Edits to a minibinder against Tn3 resolvase

The binder covers a surface of transposon Tn3 resolvase, from Enterobacterales, where a largely nonpolar helical patch lies beside an exposed strand. The sheet of this 85-residue minibinder rests on the patch, and its sixth strand pairs with that target strand. All structures and effects on binding here are computed, based on how a predictive model judges the interface, and none is measured.

Target sequence: MRLFGYARVSTSQQSLDTQKKALIDAGVAKHRLFSDKGSGSHINRDGLQLLKIKVECGDIILVKKLDRLGRDTADMIQLIKEFDSMGVAVRFLDDGISTEGTMGKMVVTILSRGGRSRKTKNFGTNK

Starting binder, the first working design: DEEMIVTFSDGTEVLARIRREGPKAAIIRLIYRGNKFFILLNDGGDALIMFKTPKGEQKLIYINDEERDLTMEDVFEIVDMIVNN

Structure prediction before any mutation:
């Protein structure tokens, strides 16, 4: 098992250095730490691509927060699925959550929203 | 981040923290009956539900619905089923 780290910021080098320090303090060797700077669709992701090349089945990627892995939710989901297919877990230090475990696909069909009432759901009212 | 109160089927009111990223896309965090949930919902209706149980077990469930996009309400219903099943 090897620990890798990934850090990303939009512009601030100080914020990037803070993330890198947190990952090193968590046990990531400096040569296994990868990073990118930039945001949105223009981001250069050379660090992430090198990370993908280096990791192997049984490795773990440490990221400070969830939104440091991908540029948006769709990207984050795709990256987590991609690493899982390689046998690579992701741990989010600030959130205390990891992707360790078996990913499964579960189809949930909720037909009542398309034309049937499914009242009696006890979800919150802050809509 | 915004906050909302979710009332689950057992009557428990739970504070959910939500960061919206689009019309349907959100990052959702909540703790319900000792389960720590961290949930990704994208605009395409995919949900990735990551959670740690009270015993410390970590679980991950990927969910989509091929007939319609999942909403935040659907996600809370799924959380209800996970915890109270």
């Amino acid at each position: 098992m090897r620990l890798f780290g990934y850090a990303r910021v939009s512009t601030s080098q100080q914020s990037l250095d803070t993330q890198k320090k947190a990952l090193i303090d968590a046990g990531v060797a400096k040569h296994r730490l990868f990073s990118d700077k930039g945001s949105g669709s223009h981001i250069n992701r050379d660090g992430l691509q090198l990370l993908k090349i280096k990791v192997e089945c049984g490795d773990i990627i440490l990221v400070k927060k969830l939104d440091r892995l991908g540029r948006d939710t769709a990207d984050m989901i795709q990256l987590i699925k991609e690493f899982d297919s390689m046998g690579v877990a992701v741990r989010f230090l600030d959130d205390g959550i990891s992707t360790e475990g078996t990913m499964g696909k579960m189809v949930v069909t909720i037909l009542s929203r398309g034309g049937r009432s499914r009242k009696t759901k006890n979800f919150g009212t802050n809509k | 981040d915004e906050e909302m109160i979710v009332t689950f089927s057992d009557g428990t009111e739970v504070l959910a923290r939500i960061r919206r990223e689009g019309p349907k896309a959100a990052i959702i965090r909540l703790i319900y009956r000792g389960n720590k949930f961290f949930i990704l919902l994208n605009d395409g209706g995919d949900a990735l539900i990551m959670f740690k149980t009270p015993k410390g077990e970590q679980k991950l469930i990927y969910i989509n619905d091929e007939e319609r996009d999942l909403t935040m309400e659907d996600v809370f219903e799924i959380v209800d089923m996970i915890v109270n099943n």

1. Q: Binder Ala25, in strand 3, just grazes target Thr73. Would A25Y be a step backward? A: Yes, predicted binding worsens greatly. The variant cannot be placed on the target with confidence, possibly because there is no room for a tyrosine ring. Ala25 stays.

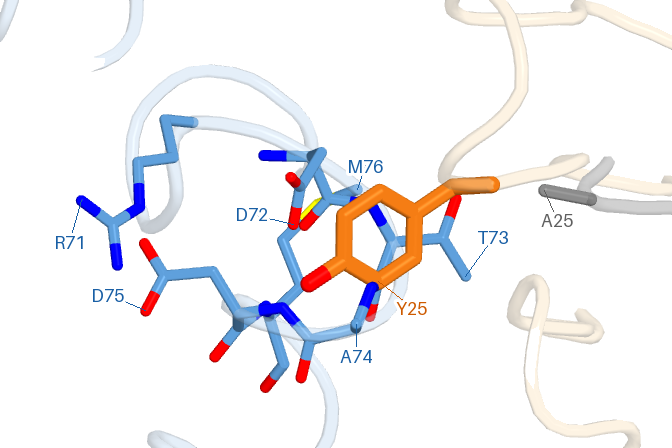
A25Y laid onto the earlier design's pose near target Asp72, Thr73 and Ala74, with the old side chain gray, the new one orange and target residues blue. Throughout, dashed lines are the polar contacts of just the one model drawn; the discussion ignores those that don't recur across predictions.

2. Q: Binder Gly44 sits in a loop with no lasting target contact. Would ordering G44K give me a better binder? A: Yes, it is predicted to be better, and G44K enters the working design. The lysine finds no steady partner, but binder Gln58 now meets target Glu100, and binder Tyr62 meets target Ile77. The benefit may be indirect, perhaps from a less flexible loop.

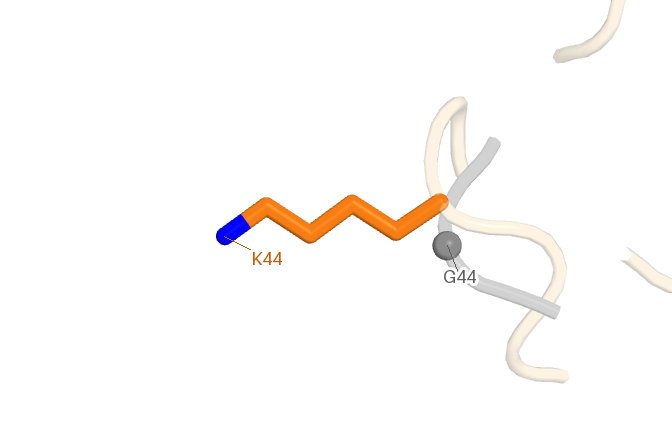
G44K, with no target residue close enough to be drawn.

3. Q: Binder Asn42, in strand 4, touches target Thr73, Ala74 and Ile77. Binder Arg68, in a loop, rests against target Ile110 and hydrogen-bonds to its backbone. What is the expected effect of N42H with R68K? A: They are expected to diminish binding, and neither is kept. His42 loses Thr73, Lys68 loses the hydrogen bond, and binder Tyr62 leaves Ile77. Histidine may fit poorly against the helix, though either edit could be responsible.

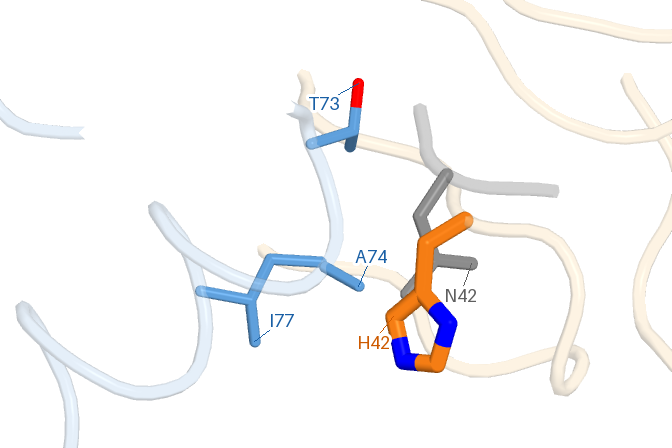
N42H beside target Thr73, Ala74 and Ile77.

4. Q: R68F alone replaces the same binder arginine beside target Ile110. Should the variant keep, gain or lose binding? A: It is predicted to lose some binding and is set aside. Phe68 lies against target Arg118. Binder Leu60 gains a backbone hydrogen bond with target Thr102, while binder Asn64 loses one with target Met106, suggesting that the ring disturbs the strand pairing.

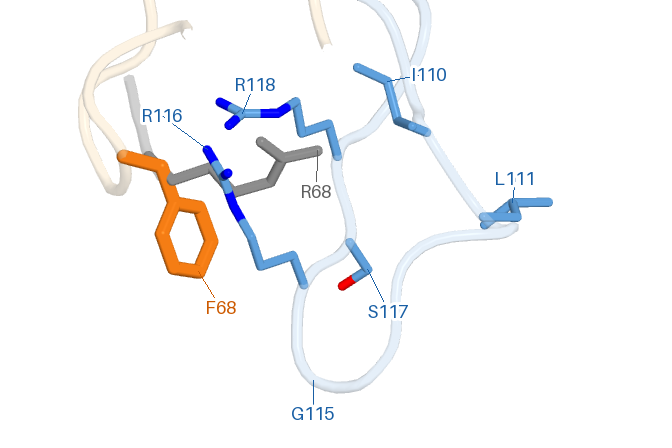
R68F with target residues including Ile110 and Arg118.

5. Q: Binder Asn42 contacts target Thr73, Ala74 and Ile77, and binder Ile63, in strand 6, contacts target Met106. Is N42S with I63A enhancing, neutral or detrimental? A: Enhancing, by prediction, and both join the working design. Ser42 keeps Thr73 and Ala74 but releases Ile77, and Ala63 only brushes Met106. Binder Lys44 now reaches target Ala74, and binder Gln58 reaches target Ile97 and Ser98. Smaller side chains may let the sheet settle closer, but neither edit can be credited alone.

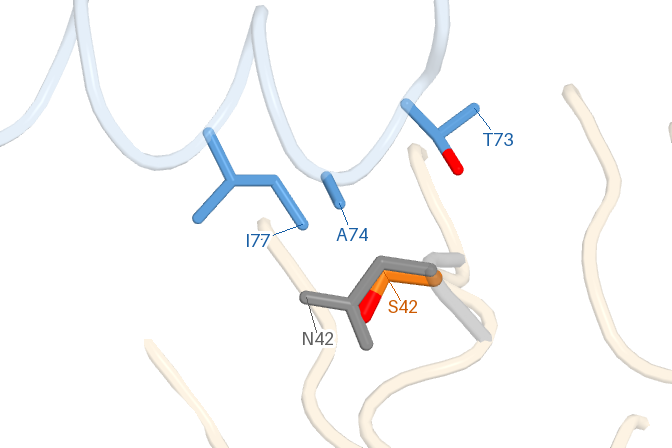
N42S beside target Thr73, Ala74 and Ile77.

6. Q: Binder Leu60, in strand 6, touches target Thr99 and Met103 and pairs its backbone with Gly104. Would dropping L60A from the panel mean missing a better binder? A: No, modelled binding is about the same, so Leu60 stays. Ala60 loses Thr99, keeps Met103 and Gly104, and adds a backbone bond to target Thr102. Backbone pairing may matter more here than side-chain bulk.

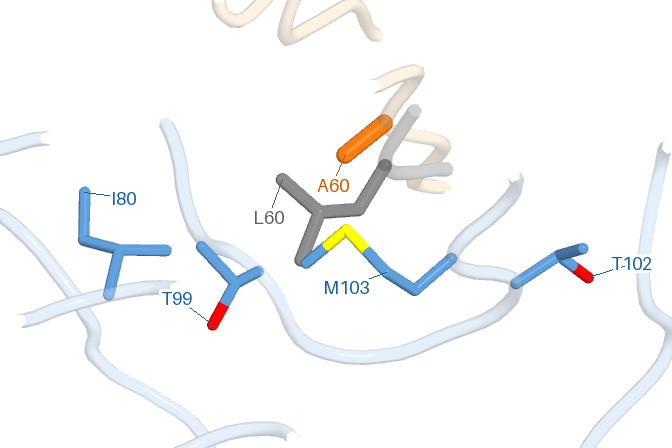
L60A among target Ile80, Thr99, Thr102 and Met103.

7. Q: Asp74, in the binder's helix, leans on target Ile110. Would D74H be a step backward? A: No, the prediction is more like standing still, and Asp74 remains. His74 touches the same isoleucine, which has no charge to complement. Added contacts from binder Asp65 to target Ile110 and binder Met81 to target Met106 bring no evident benefit.

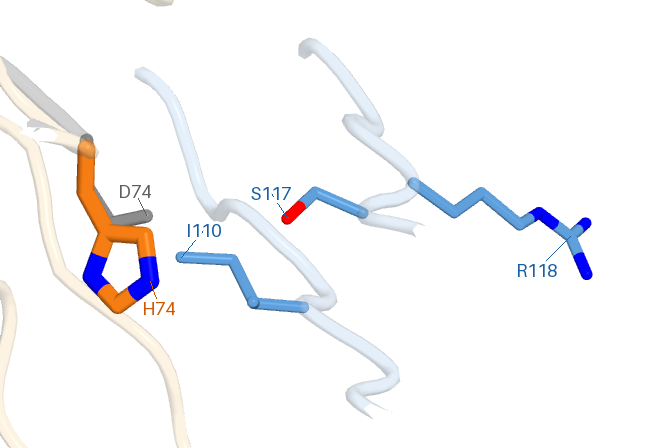
D74H near target Ile110, Ser117 and Arg118.

8. Q: Binder Lys44 touches target Ala74, and binder Asp46, in strand 5, skims target Ile77. Would ordering K44M with D46L give me a better binder? A: No, a far worse one is predicted, and both are discarded. Leu46 settles against Ile77, but Met44 has no steady contact, and binder Glu21 loses target Asp72 and its hydrogen bonds to Thr73. Those polar losses may outweigh the nonpolar gain, though the two edits cannot be separated.

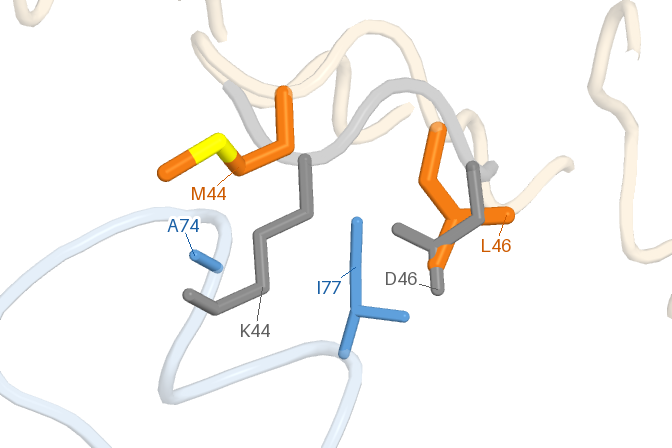
D46L and K44M beside target Ala74 and Ile77.

9. Q: Binder Gln58, in strand 6, touches target Ile97, Ser98 and Glu100 and hydrogen-bonds to the Ser98 backbone. Binder Leu60 lies against target Thr99 and Met103. What is the expected effect of Q58N with L60A? A: Essentially none is expected, and neither is kept. Asn58 still bonds to Ser98, Ala60 behaves as in round 6, and binder Asp80 gains a salt bridge to target Arg118. The polar contacts may offset the lost packing.

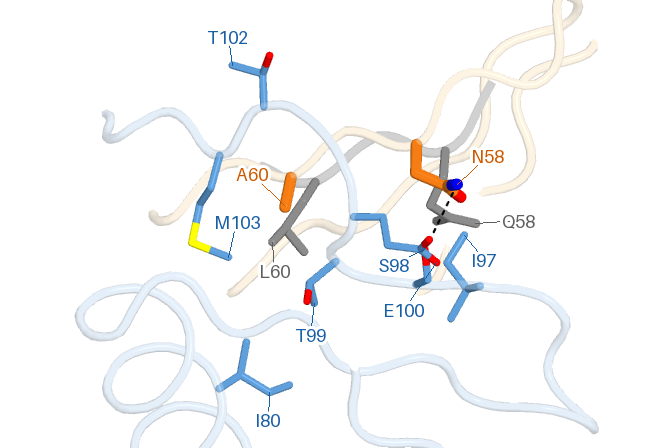
Q58N and L60A with target residues including Ser98, Thr99 and Met103.

10. Q: Binder Met4, in strand 1, and Glu73, in the helix, make no consistent target contact. Should M4I with E73H keep, gain or lose binding? A: It is predicted to keep it, leaving the working design unchanged. Neither new side chain engages the target, which may explain the tolerance, although the binder shifts position and its Lys52 loses a hydrogen bond to target Gly96.

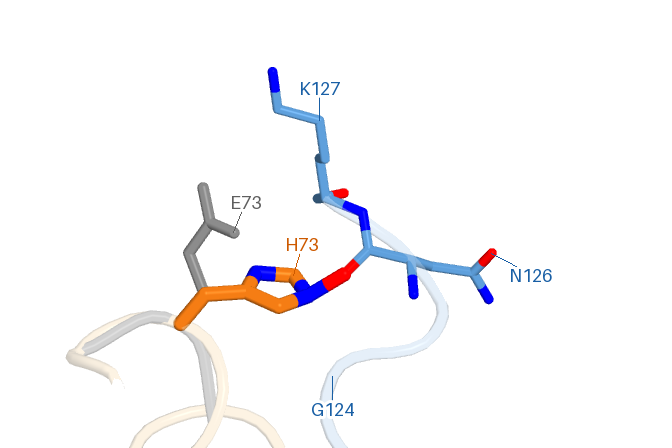
E73H, with the old binder laid onto the new pose, near target Gly124, Asn126 and Lys127.

11. Q: Binder Met50, in strand 5, lightly contacts target Ile80, Phe92, Ile97, Ser98 and Thr99, while binder Arg68 touches target Ile110. Is M50K with R68V enhancing, neutral or detrimental? A: Strongly detrimental in the model, so both are rejected. Lys50 hydrogen-bonds to the Ser98 backbone, Val68 has no stable partner, the pose moves, and binder Glu21 loses contacts with target Asp72 and Thr73. Placing a charge among nonpolar residues is a plausible cause, but M50K is not tested alone.

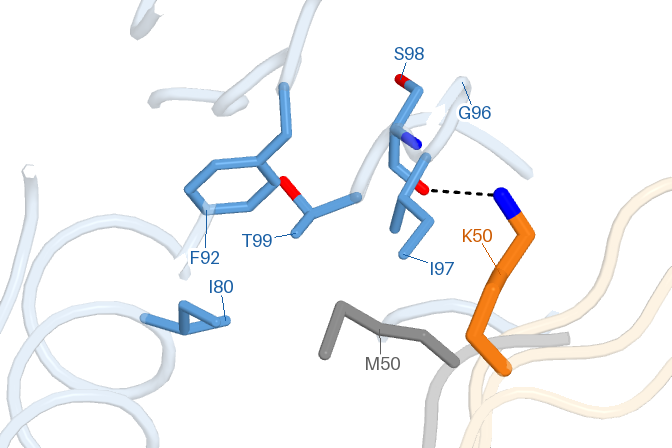
M50K with target residues including Ile80, Phe92, Ile97 and Ser98.

12. Q: Glu77, in the binder's helix, lies against target Arg118. Would dropping E77T mean missing a better binder? A: No, it is predicted to bind about the same, and Glu77 stays. Thr77 gives up Arg118 and only grazes target Lys119, so the arginine contact seems to contribute little.

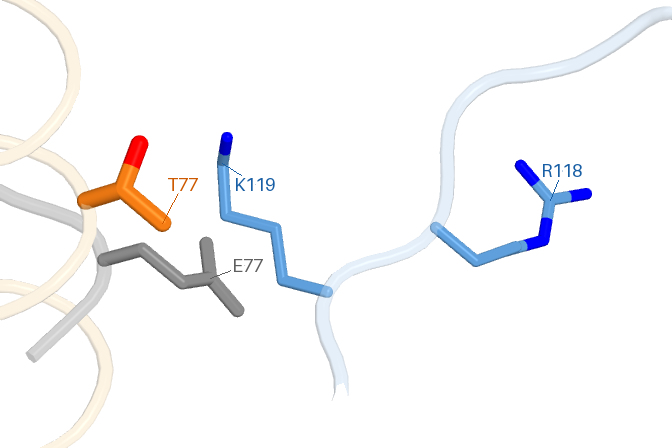
E77T near target Arg118 and Lys119.

13. Q: Binder Asn64, in strand 6, makes backbone hydrogen bonds with target Met106 and Val108. Would N64Y be a step backward? A: No, computed binding stands still, and the edit is not adopted. Tyr64 preserves those bonds and adds contact with target Val107, apparently to little effect.

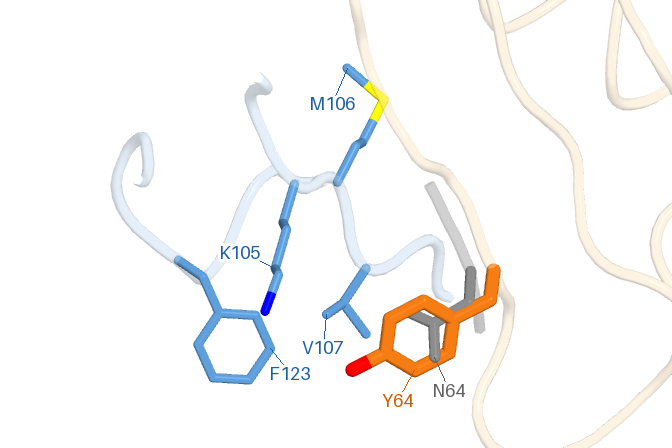
N64Y beside target Lys105, Met106, Val107 and Phe123.

14. Q: Binder Ile61, in strand 6, brushes target Gly104 and Met106. Would ordering I61L give me a better binder? A: No, an equivalent one is predicted, so Ile61 remains. Leu61 makes fuller contact with target Gly104, Lys105 and Met106, but these similar nonpolar side chains seem interchangeable here.

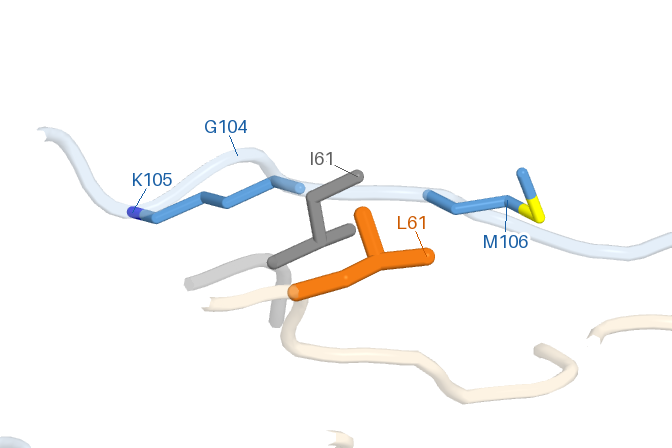
I61L beside target Gly104, Lys105 and Met106.

15. Q: Binder Thr7, in strand 1, has no regular target partner, and binder Arg68 touches target Ile110. What is the expected effect of T7E with R68G? A: No real change is expected, and neither is carried forward. Neither new residue holds a target contact. The arginine therefore looks dispensable, suggesting that round 4 reflects the added ring more than the missing arginine.

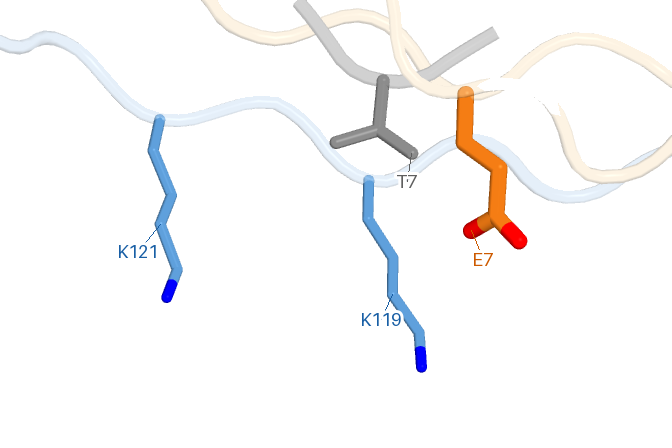
T7E near target Lys119 and Lys121.

16. Q: N64D puts a charge where binder Asn64 pairs with target Met106 and Val108. Should it keep, gain or lose binding? A: It is expected to keep it, and Asn64 stays. The backbone bonds persist, although binder Gln58 loses packing against target Ile97 and Ser98. As with tyrosine, the main chain appears to do the work.

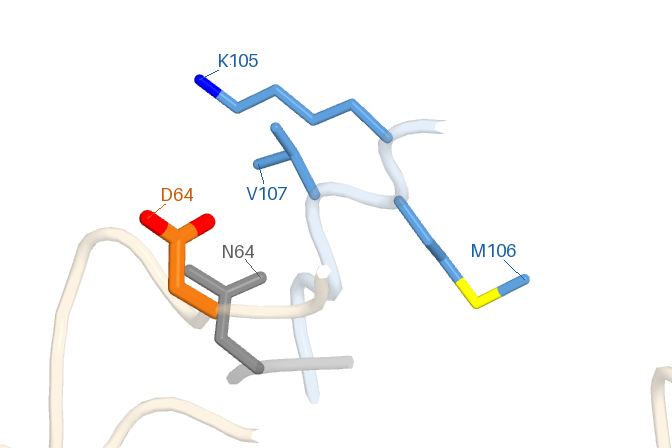
N64D beside target Lys105, Met106 and Val107.

17. Q: Binder Phe38, in strand 4, sits against target Leu66, Asp95 and Ile97. Is F38V enhancing, neutral or detrimental? A: It is predicted to be enhancing and joins the working design. Val38 retains only Ile97, so the contacts do not explain the gain. Valine's preference for strands, or relief of crowding, may contribute.

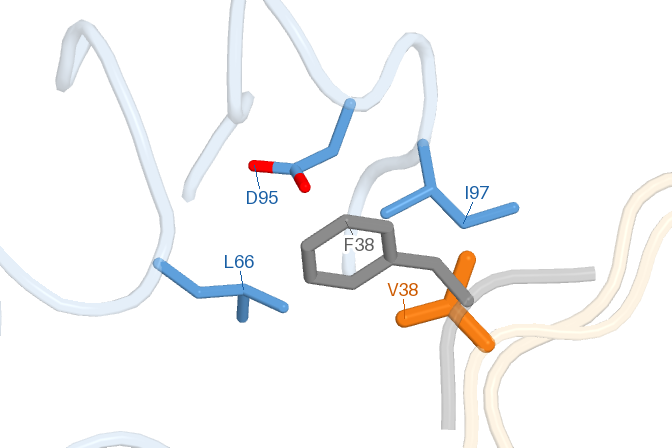
F38V among target Leu66, Asp95 and Ile97.

18. Q: Binder Ser42 touches target Thr73 and Ala74. Would dropping S42V mean missing a better binder? A: No, drop it; predicted binding declines sharply. Val42 adds target Ile77, but binder Ile27 loses contact with Thr73, binder Leu41 loses its backbone hydrogen bond to that residue, and binder Lys44 leaves Ala74. Like asparagine and histidine, valine is larger than serine and reaches Ile77, perhaps holding the sheet away from the helix.

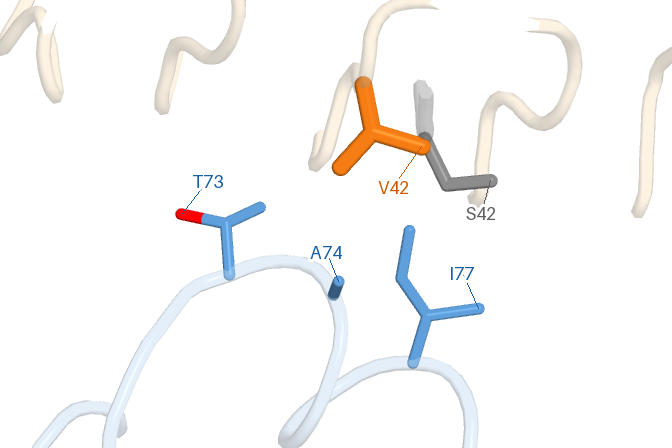
S42V beside target Thr73, Ala74 and Ile77.

The best design carries G44K, N42S, I63A and F38V and is predicted to bind far better than the start, with a confidently modelled interface.

Its sequence: DEEMIVTFSDGTEVLARIRREGPKAAIIRLIYRGNKFVILLSDKGDALIMFKTPKGEQKLIYANDEERDLTMEDVFEIVDMIVNN

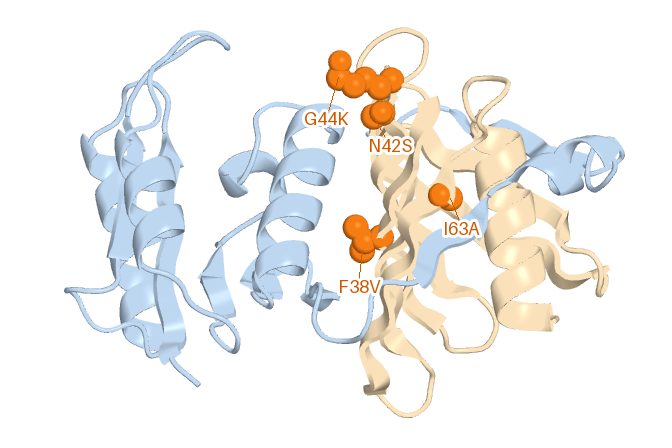
The whole final complex, with the target pale blue, the binder pale orange and side chains that differ from the start as orange spheres.

Against this target, the predictions favor a paired strand beside a close-fitting nonpolar sheet. Binder positions 60, 62 and 64 make backbone bonds with target Gly104, Met106 and Val108, and the side chains tried at 60, 61 and 64 change little. Binder Leu40, Leu48 and Tyr62 cover the helical patch around target Ile77, while binder Val38 and Met50 meet target Ile97. Around them, binder Glu21 hydrogen-bonds to target Thr73, and binder Arg19 and Arg29 form salt bridges with target Asp67 and Asp95, respectively, though these positions are never edited.

The favored binder side chains are valine over phenylalanine at 38, lysine over glycine at 44, and a small serine at 42 together with alanine at 63. The predictions argue against an aromatic ring at 25 or 68 and extra bulk at 42. Less certainly, because the edits come in pairs, they also disfavor a charge at 50 and nonpolar replacements at 44 and 46. Extra contacts alone are a poor guide, especially when they loosen the binder's hold around target Thr73.